Reshaping a minibinder for a LytB domain protein

The surface this minibinder covers is mostly loops, joined by a few helix and strand positions, with aromatic side chains scattered among many polar ones. It belongs to the sporulation stage II protein D amidase enhancer LytB N-terminal domain-containing protein from Actinomycetes. All structures and outcomes here are model predictions, and experiments might tell a different story.

The target, possibly one domain of the full protein: MSKRTLSLISRLTAVILGGTVLAATQAPASAAERNGKCDSGEFCYYFNSGNKGSVSDLGGSVADYGAKQPGCYEFKGQGSGKGKCVKNAAASVWNRTGQTVRVYYNSDYSGAHQDFKKGGKGDLNPRLKNQNASHKPLSSGPTECRTDGTNTKPPTTILVYRTSQGRVERVKFKYYVKNVLPNEWGPRWPKASLRAGAMAVKSYGWYWALHSTRRTPWGDCFDVHDDTSSQVYRPGSATAAASAAVDATWKTRMTRSGKILQAQYCKDTTACPAWQDGNWMSQHGSRDKADAGWSHSRILKHYYRNIVLRD

The 73-residue starting binder: MEMTEEDKRFLDQFGGFNYIQGNRKNLEDPEFVESLRRILREYRQTEKYEPLVALLKKYLSEEDYRRLMEGVE

Modelled complex:
């Protein structure tokens, strides 16, 4: 239909000519890439109270800052304390991460501690001032995102990471499928192609609702991204044709050996040669088969090896 | 070199990286590569970053790794 819709469907090609990434040469890899500014997403120590003096910008967890130069984590920013090791030398903090971060008296996350909520800025308390020896974000729970879905019952919701807003949204699952399909399949494509697409989009999202162990850097659970790293979700993008295809196929599940298939798809043959291994459906191929009079069930069984379509 | 199940489970935590093996043409899509770079930048300050980068070095060609990491640091 529109150029806007078409560009989303044609996602899966990329080449970028190379730059160079130099490996850290002397320290564990985590020690090399600090720029002395407290950037978004970082946890930062300041040498003086009131977020004054030199800053050391750090990552999520550090169990041991090191006691001696040149192998220690150092204050890198301009000001008092520049070049000193951060261990037992910080007076204040700015937590620009998305998680509560706990600062510890001892290395290896032990001893007295103080918590800094996401976005939190302020002084270390008297017990921890100049006594900071480790820090880590507080993780929220188990290794899997919870769902009420099963291999026979679709989940009621899916957790979608909204990349432009940097947050997780809980979305009703059927609404999610309706607002992915028109961004991955052409809205004017034949009914059988849209129905095959509806089944693939549903099966992909359902699989990750069941199996995701993903957490944002600040510990929030999510199932899928809203972009090409998963499948493109745009709230409010549902069309009548896409919605009808989702409704017509909603009672059906696509399984292999009794489990919801991680259905994958790609634009066409040139975009994904490996799609021929029975786990991939060609988006344009589904249109061509529908134009040739194939049902959506036949289309799905052509591309996905050893599947069962069951109500 | 075929990816181990342990490495697959680790990469699954991030989304998107399960597509880097067996379908090399995905790395020619600038939107997909930028999506992977966004994920890398988001986790850069976490303890998971260095293991993630190590697996990318292990499973990507030197050229593909270099291209992917452009602008991440």

Each variant makes one or two replacements in the template, the best design so far.

Q: Binder F14, in helix 1, grazes target R214 and H225. What does F14Y do?

A: It is far inferior by the score, and no reliable binding pose emerges. Tyrosine adds only a hydroxyl, so this spot may lack the room or a polar partner for one.

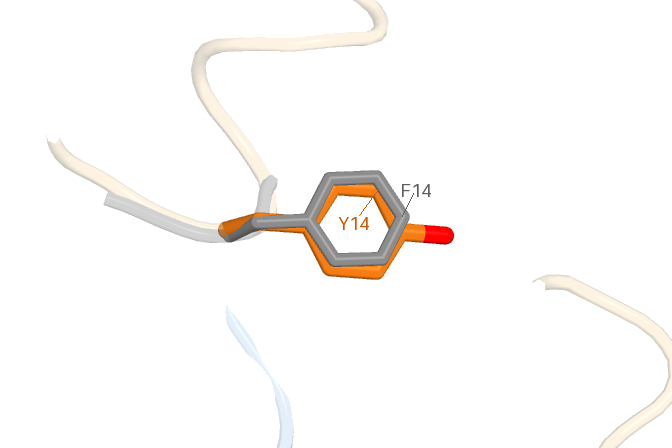
F14Y overlaid on the earlier pose, with the old side chain gray and the new one orange; target residues, otherwise blue, are too distant to appear. These views use one predicted model apiece and draw its polar contacts as dashes; the text goes by what most predictions agree on, which may be fewer bonds.

Q: In binder helix 4, R38 rests on target T163 and forms a salt bridge with D227, while Y43 hydrogen-bonds to the target's R215 backbone and lies against T216 and P217. How does R38G + Y43M fare?

A: The calculation strongly disfavors it and cannot place the binder with confidence. Glycine removes the charge and tends to loosen helices, while methionine lacks tyrosine's ring and hydroxyl. Either could be responsible.

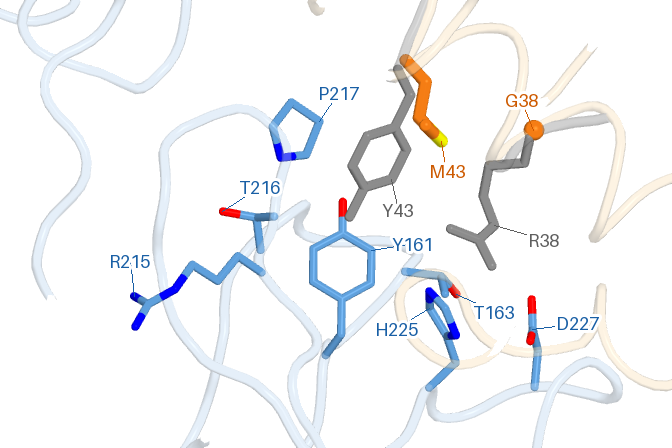
R38G + Y43M overlaid on the earlier pose, with target Y161, T163, R215, T216, P217, H225 and D227.

Q: Binder R67 in helix 6 and E73 at the chain's end have no lasting target contact. What about R67A + E73D?

A: Predicted binding is reduced. Neither new residue engages the target, but the binder shifts and its S35 loses a hydrogen bond to target D227. The contacts do not reveal which replacement causes this.

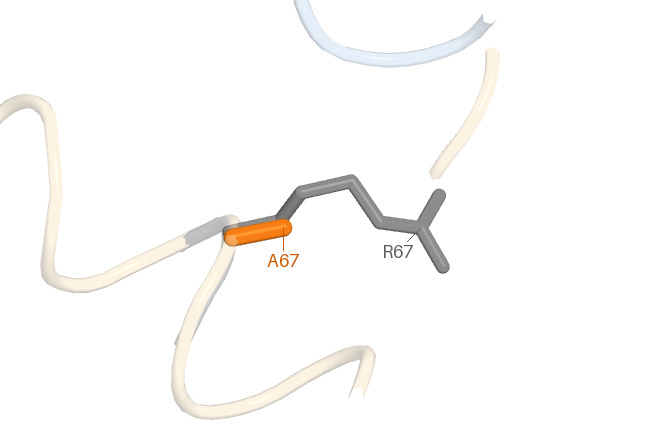
R67A, with the old binder overlaid on the new pose and no target residue nearby.

Q: Binder F32, in helix 4, leans on target T228. What happens with F32Y?

A: Predicted binding is essentially unchanged, and the template stays. Y32 only brushes T228, and binder S35 loses its hydrogen bonds to target D227 and T228, suggesting that those bonds are dispensable.

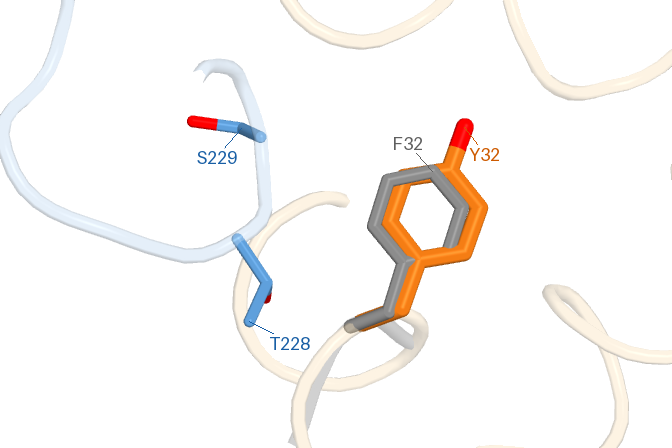
F32Y beside target T228 and S229, with the old binder overlaid on the new pose.

Q: Binder F14 lightly touches target R214 and H225, while P30 in helix 4 has no regular partner. What comes of F14V + P30V?

A: The pair is expected to reduce affinity. V14 skims target R214, F222 and H225. As the pose moves, a backbone hydrogen bond forms between binder Q13 and target R215, and one between binder G16 and target S229 disappears. That may be a poor trade, though neither replacement can be singled out.

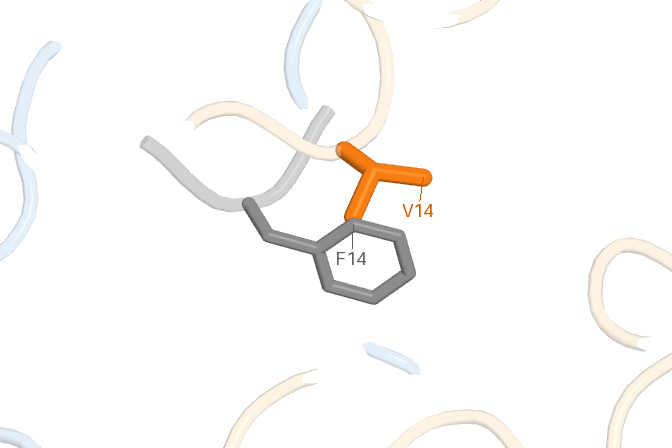
F14V, with no target residue close enough to draw.

Q: Binder G15, in a loop, just reaches target R214, H225 and S229, whereas R67 has no steady contact. What does G15W + R67V do?

A: It is predicted to destabilize the complex greatly, leaving no dependable pose. Tryptophan may crowd the interface or prevent a backbone turn that glycine allows, but this variant alone cannot separate the two replacements.

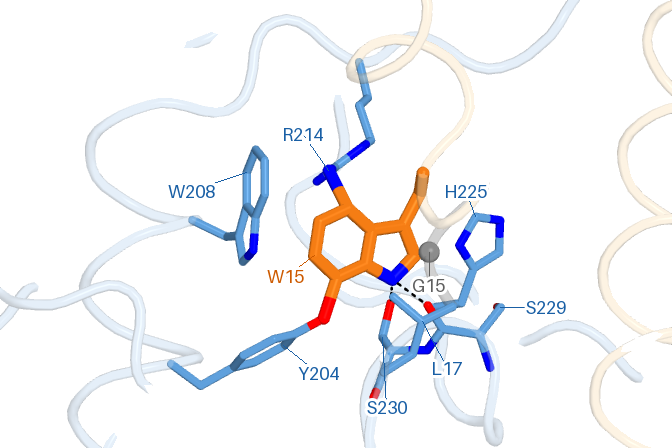
G15W among target L17, Y204, W208, R214, H225, S229 and S230.

Q: Binder R37 sits in helix 4 without consistently touching the target. What follows from the charge reversal R37E?

A: Predicted binding is sharply reduced. E37 finds no partner either, but the binder moves and its I39 leaves target H225. Altered electrostatics around this helix could be the indirect cause.

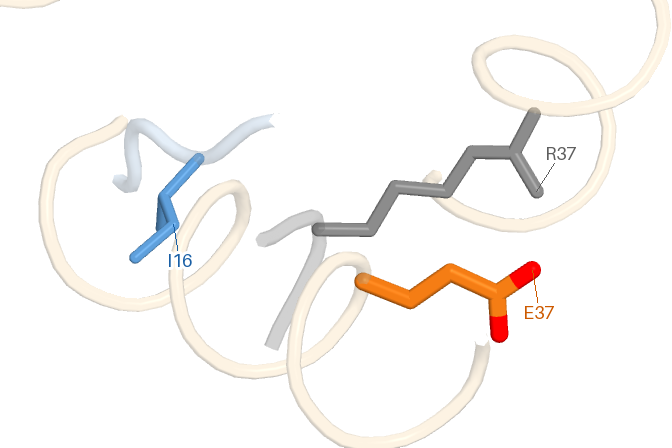
R37E with target I16.

Q: Binder L27, in helix 3, makes no persistent target contact. How does L27Y compare?

A: It is inferior by the score. Y27 gains no steady contact, yet hydrogen bonds rearrange elsewhere. Binder G15 and Y19 gain bonds to target H225 and Q262, while binder G16 and S35 lose theirs to S229 and D227. The larger ring may alter the binder's own packing.

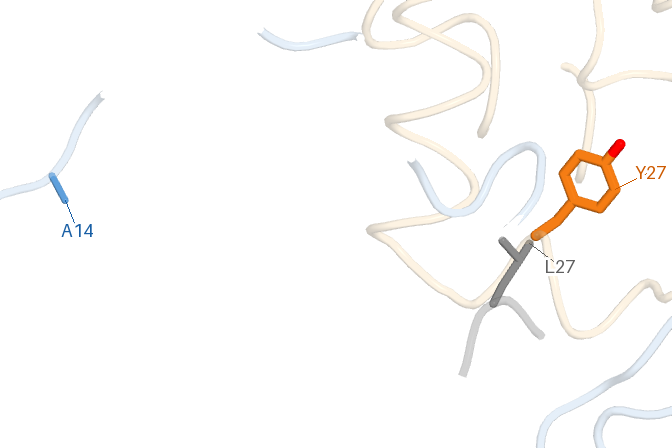
L27Y with target A14.

Q: What does R67V do alone, at a helix 6 position with no regular target partner?

A: The calculation rates it about level with the template, so it is not kept. V67 stays off the interface, and binder Y19 gains a hydrogen bond to target Q264 as the pose adjusts. This points to G15W as the likely problem in the earlier pair.

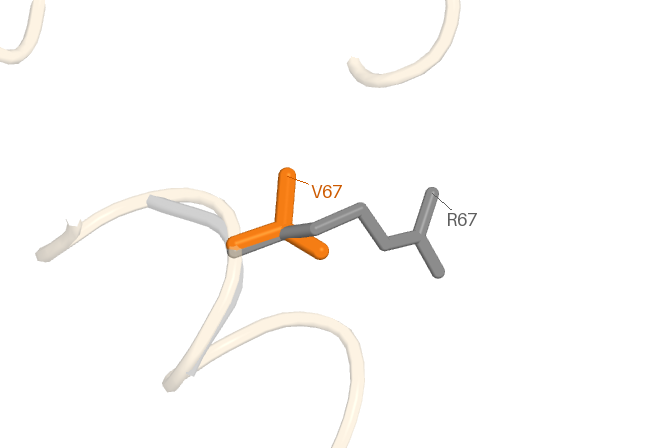
R67V, with the old binder overlaid on the new pose and no target residue in range.

Q: Binder K25, in helix 3, brushes target T270 and A271. What is the effect of K25L?

A: It is expected to reduce affinity substantially. L25 has no stable contact, and binder Y19, S35 and I39 lose interactions with target W280, D227 and H225, respectively. New hydrogen bonds from binder F14 and R38 to target H225 and S229 apparently do not compensate. Lysine's long, charged side chain may help position the binder against this loop.

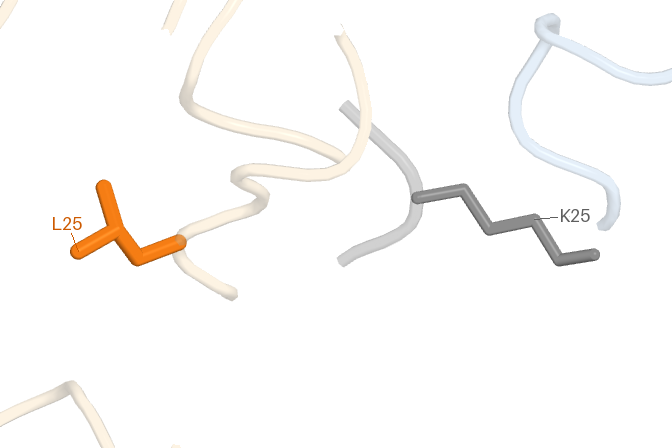
K25L, with the old binder overlaid on the new pose and no target residue nearby.

Q: Binder L27 has no steady hold on the target. How does its isomer fare, in L27I?

A: The variant is strongly disfavored by the calculation. The binder adopts a different pose, though I27 still lacks a target partner. Since tyrosine also fares poorly, leucine's particular shape may support the local fold.

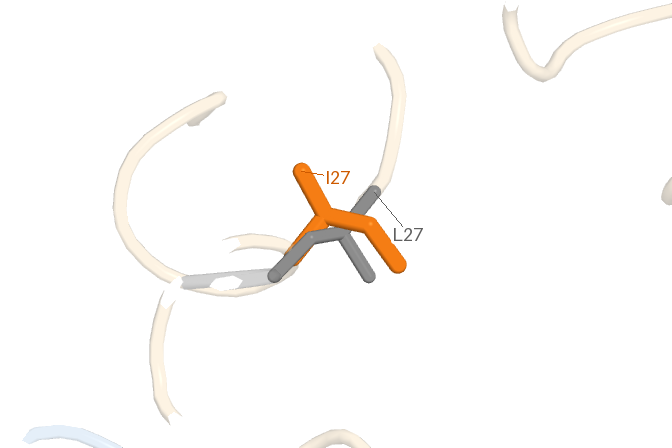
L27I, with the old binder overlaid on the new pose and no target residue within reach.

Q: Binder N26 in helix 3 grazes target A271, and E50 in helix 5 has no lasting contact. What about N26L + E50K?

A: Predicted binding is improved, and both replacements enter the template. The pose shifts, but neither new residue touches the target consistently, so contacts do not explain the gain. Leucine's greater helix preference or the added positive charge might contribute.

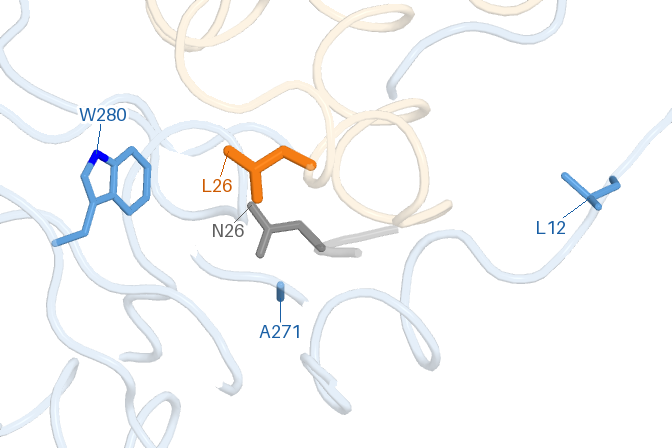
N26L with target L12, A271 and W280.

Q: Binder L36, in helix 4, has no regular target contact. What does L36Q do?

A: It is far inferior by the score, with no trustworthy pose. L36 may belong to the binder's hydrophobic core, where a polar amide would be costly to bury.

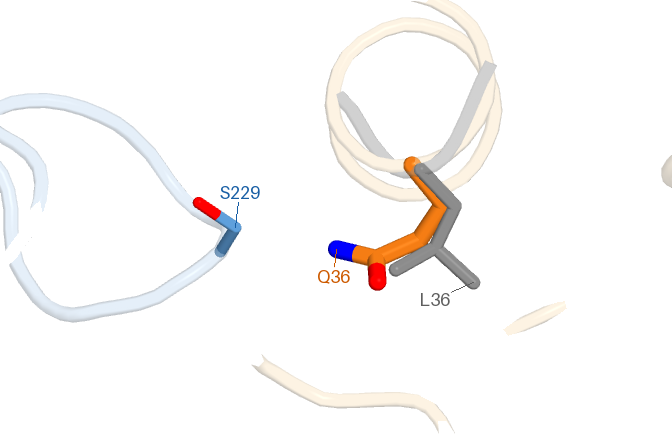
L36Q overlaid on the earlier pose, with target S229.

Q: In the current template, Y19 in binder helix 2 hydrogen-bonds to target Q264 and rests against both Q264 and W280. How does Y19R fare?

A: It is expected to enhance affinity and is carried forward. R19 keeps a hydrogen bond to Q264 and adds one to the target's T228 backbone. In the shifted pose, binder N23 also bonds to the backbone of target A271. Arginine's reach and multiple donors probably suit a site with acceptors on separate segments.

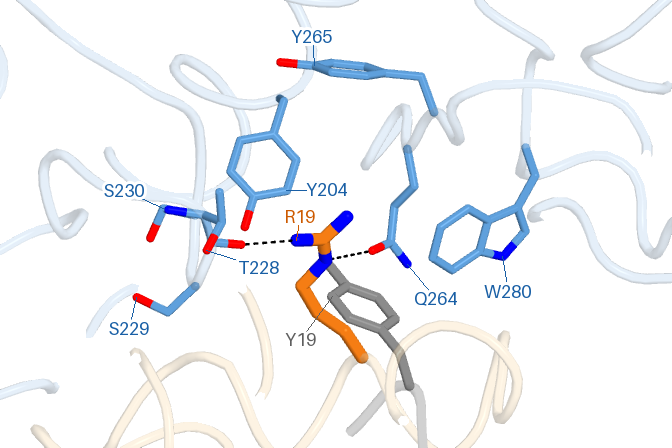
Y19R among target Y204, T228, S229, S230, Q264, Y265 and W280.

Q: Binder D12, in helix 1, lies against target W208 and makes a backbone hydrogen bond to R214. What happens with D12N?

A: Predicted binding is about the same, and the template keeps D12. N12 preserves both contacts despite a shift in pose, suggesting that shape and backbone placement matter more here than charge.

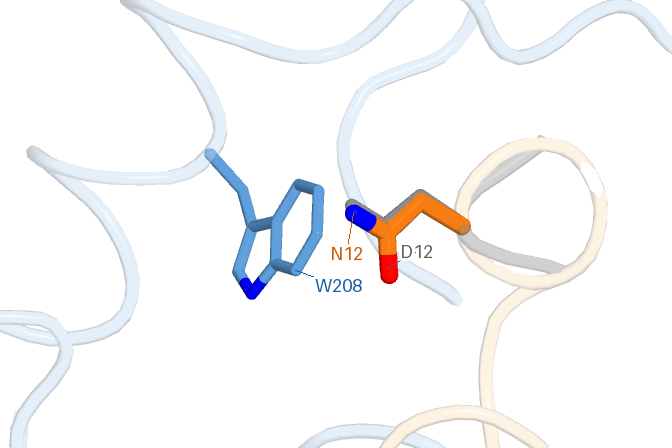
D12N beside target W208, with the old binder overlaid on the new pose.

Q: Binder K25 now hydrogen-bonds to the backbone of target T270 and C272 and leans on A271, while binder L26 now meets target W280. What does K25A + L26D do?

A: It is predicted to destabilize the complex. A25 retains only the A271 contact, D26 loses W280, and binder R19 gives up its bond to target Q264. Alanine has no side-chain donor, and a carboxylate is a poor match for an aromatic face, so both replacements may contribute.

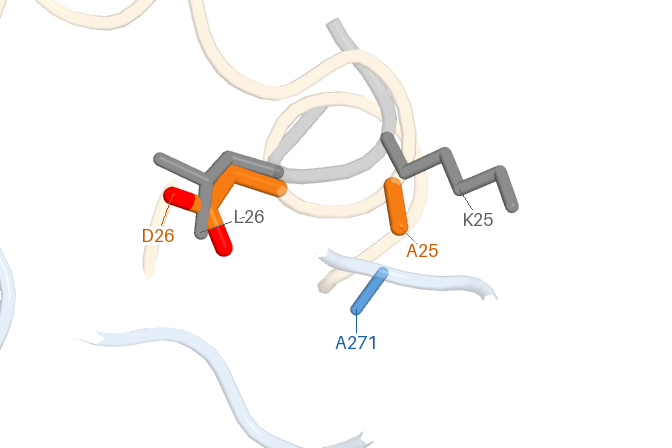
K25A + L26D beside target A271, with the old binder overlaid on the new pose.

The best design carries Y19R + N26L + E50K. It is far superior to the start by the score, and its interface is predicted with confidence.

Its sequence: MEMTEEDKRFLDQFGGFNRIQGNRKLLEDPEFVESLRRILREYRQTEKYKPLVALLKKYLSEEDYRRLMEGVE

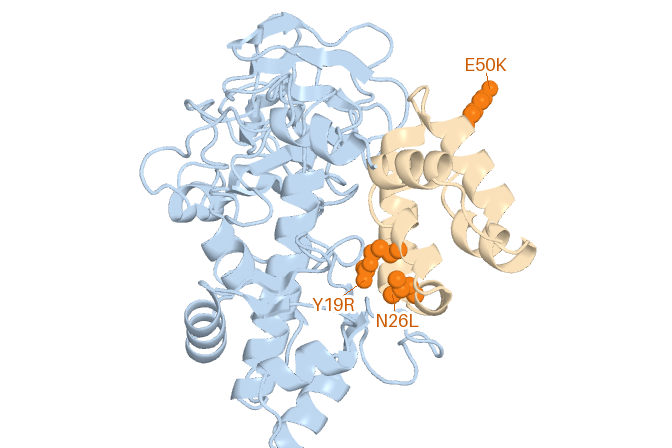
The whole final complex, with the target pale blue, the binder pale orange and the side chains of Y19R + N26L + E50K as orange spheres.

Against this target, the predictions favor long hydrogen-bond donors that reach exposed loop backbone. Binder R19 links target T228 and Q264, binder K25 reaches T270 and C272, and the shorter N23 bonds to A271. Nearby, the binder's hydrophobic L26 covers target W280, although its benefit is not separated from that of E50K.

Helix 4 supplies much of the remaining modelled interface. Its positive R38 pairs with target D227, its nonpolar I39 meets H225, its E42 hydrogen-bonds to Y161, and its Y43 offers a ring and hydroxyl to the target's R215 to P217 loop. In helix 1, either aspartate or asparagine at position 12 suits target W208.

The calculations disfavor replacing binder R38 and Y43 together with glycine and methionine, putting tyrosine at 14 or leucine at 25, and probably adding bulk at G15. They also favor keeping binder L27, L36 and R37, which make no steady target contact but may hold the contacting residues in place.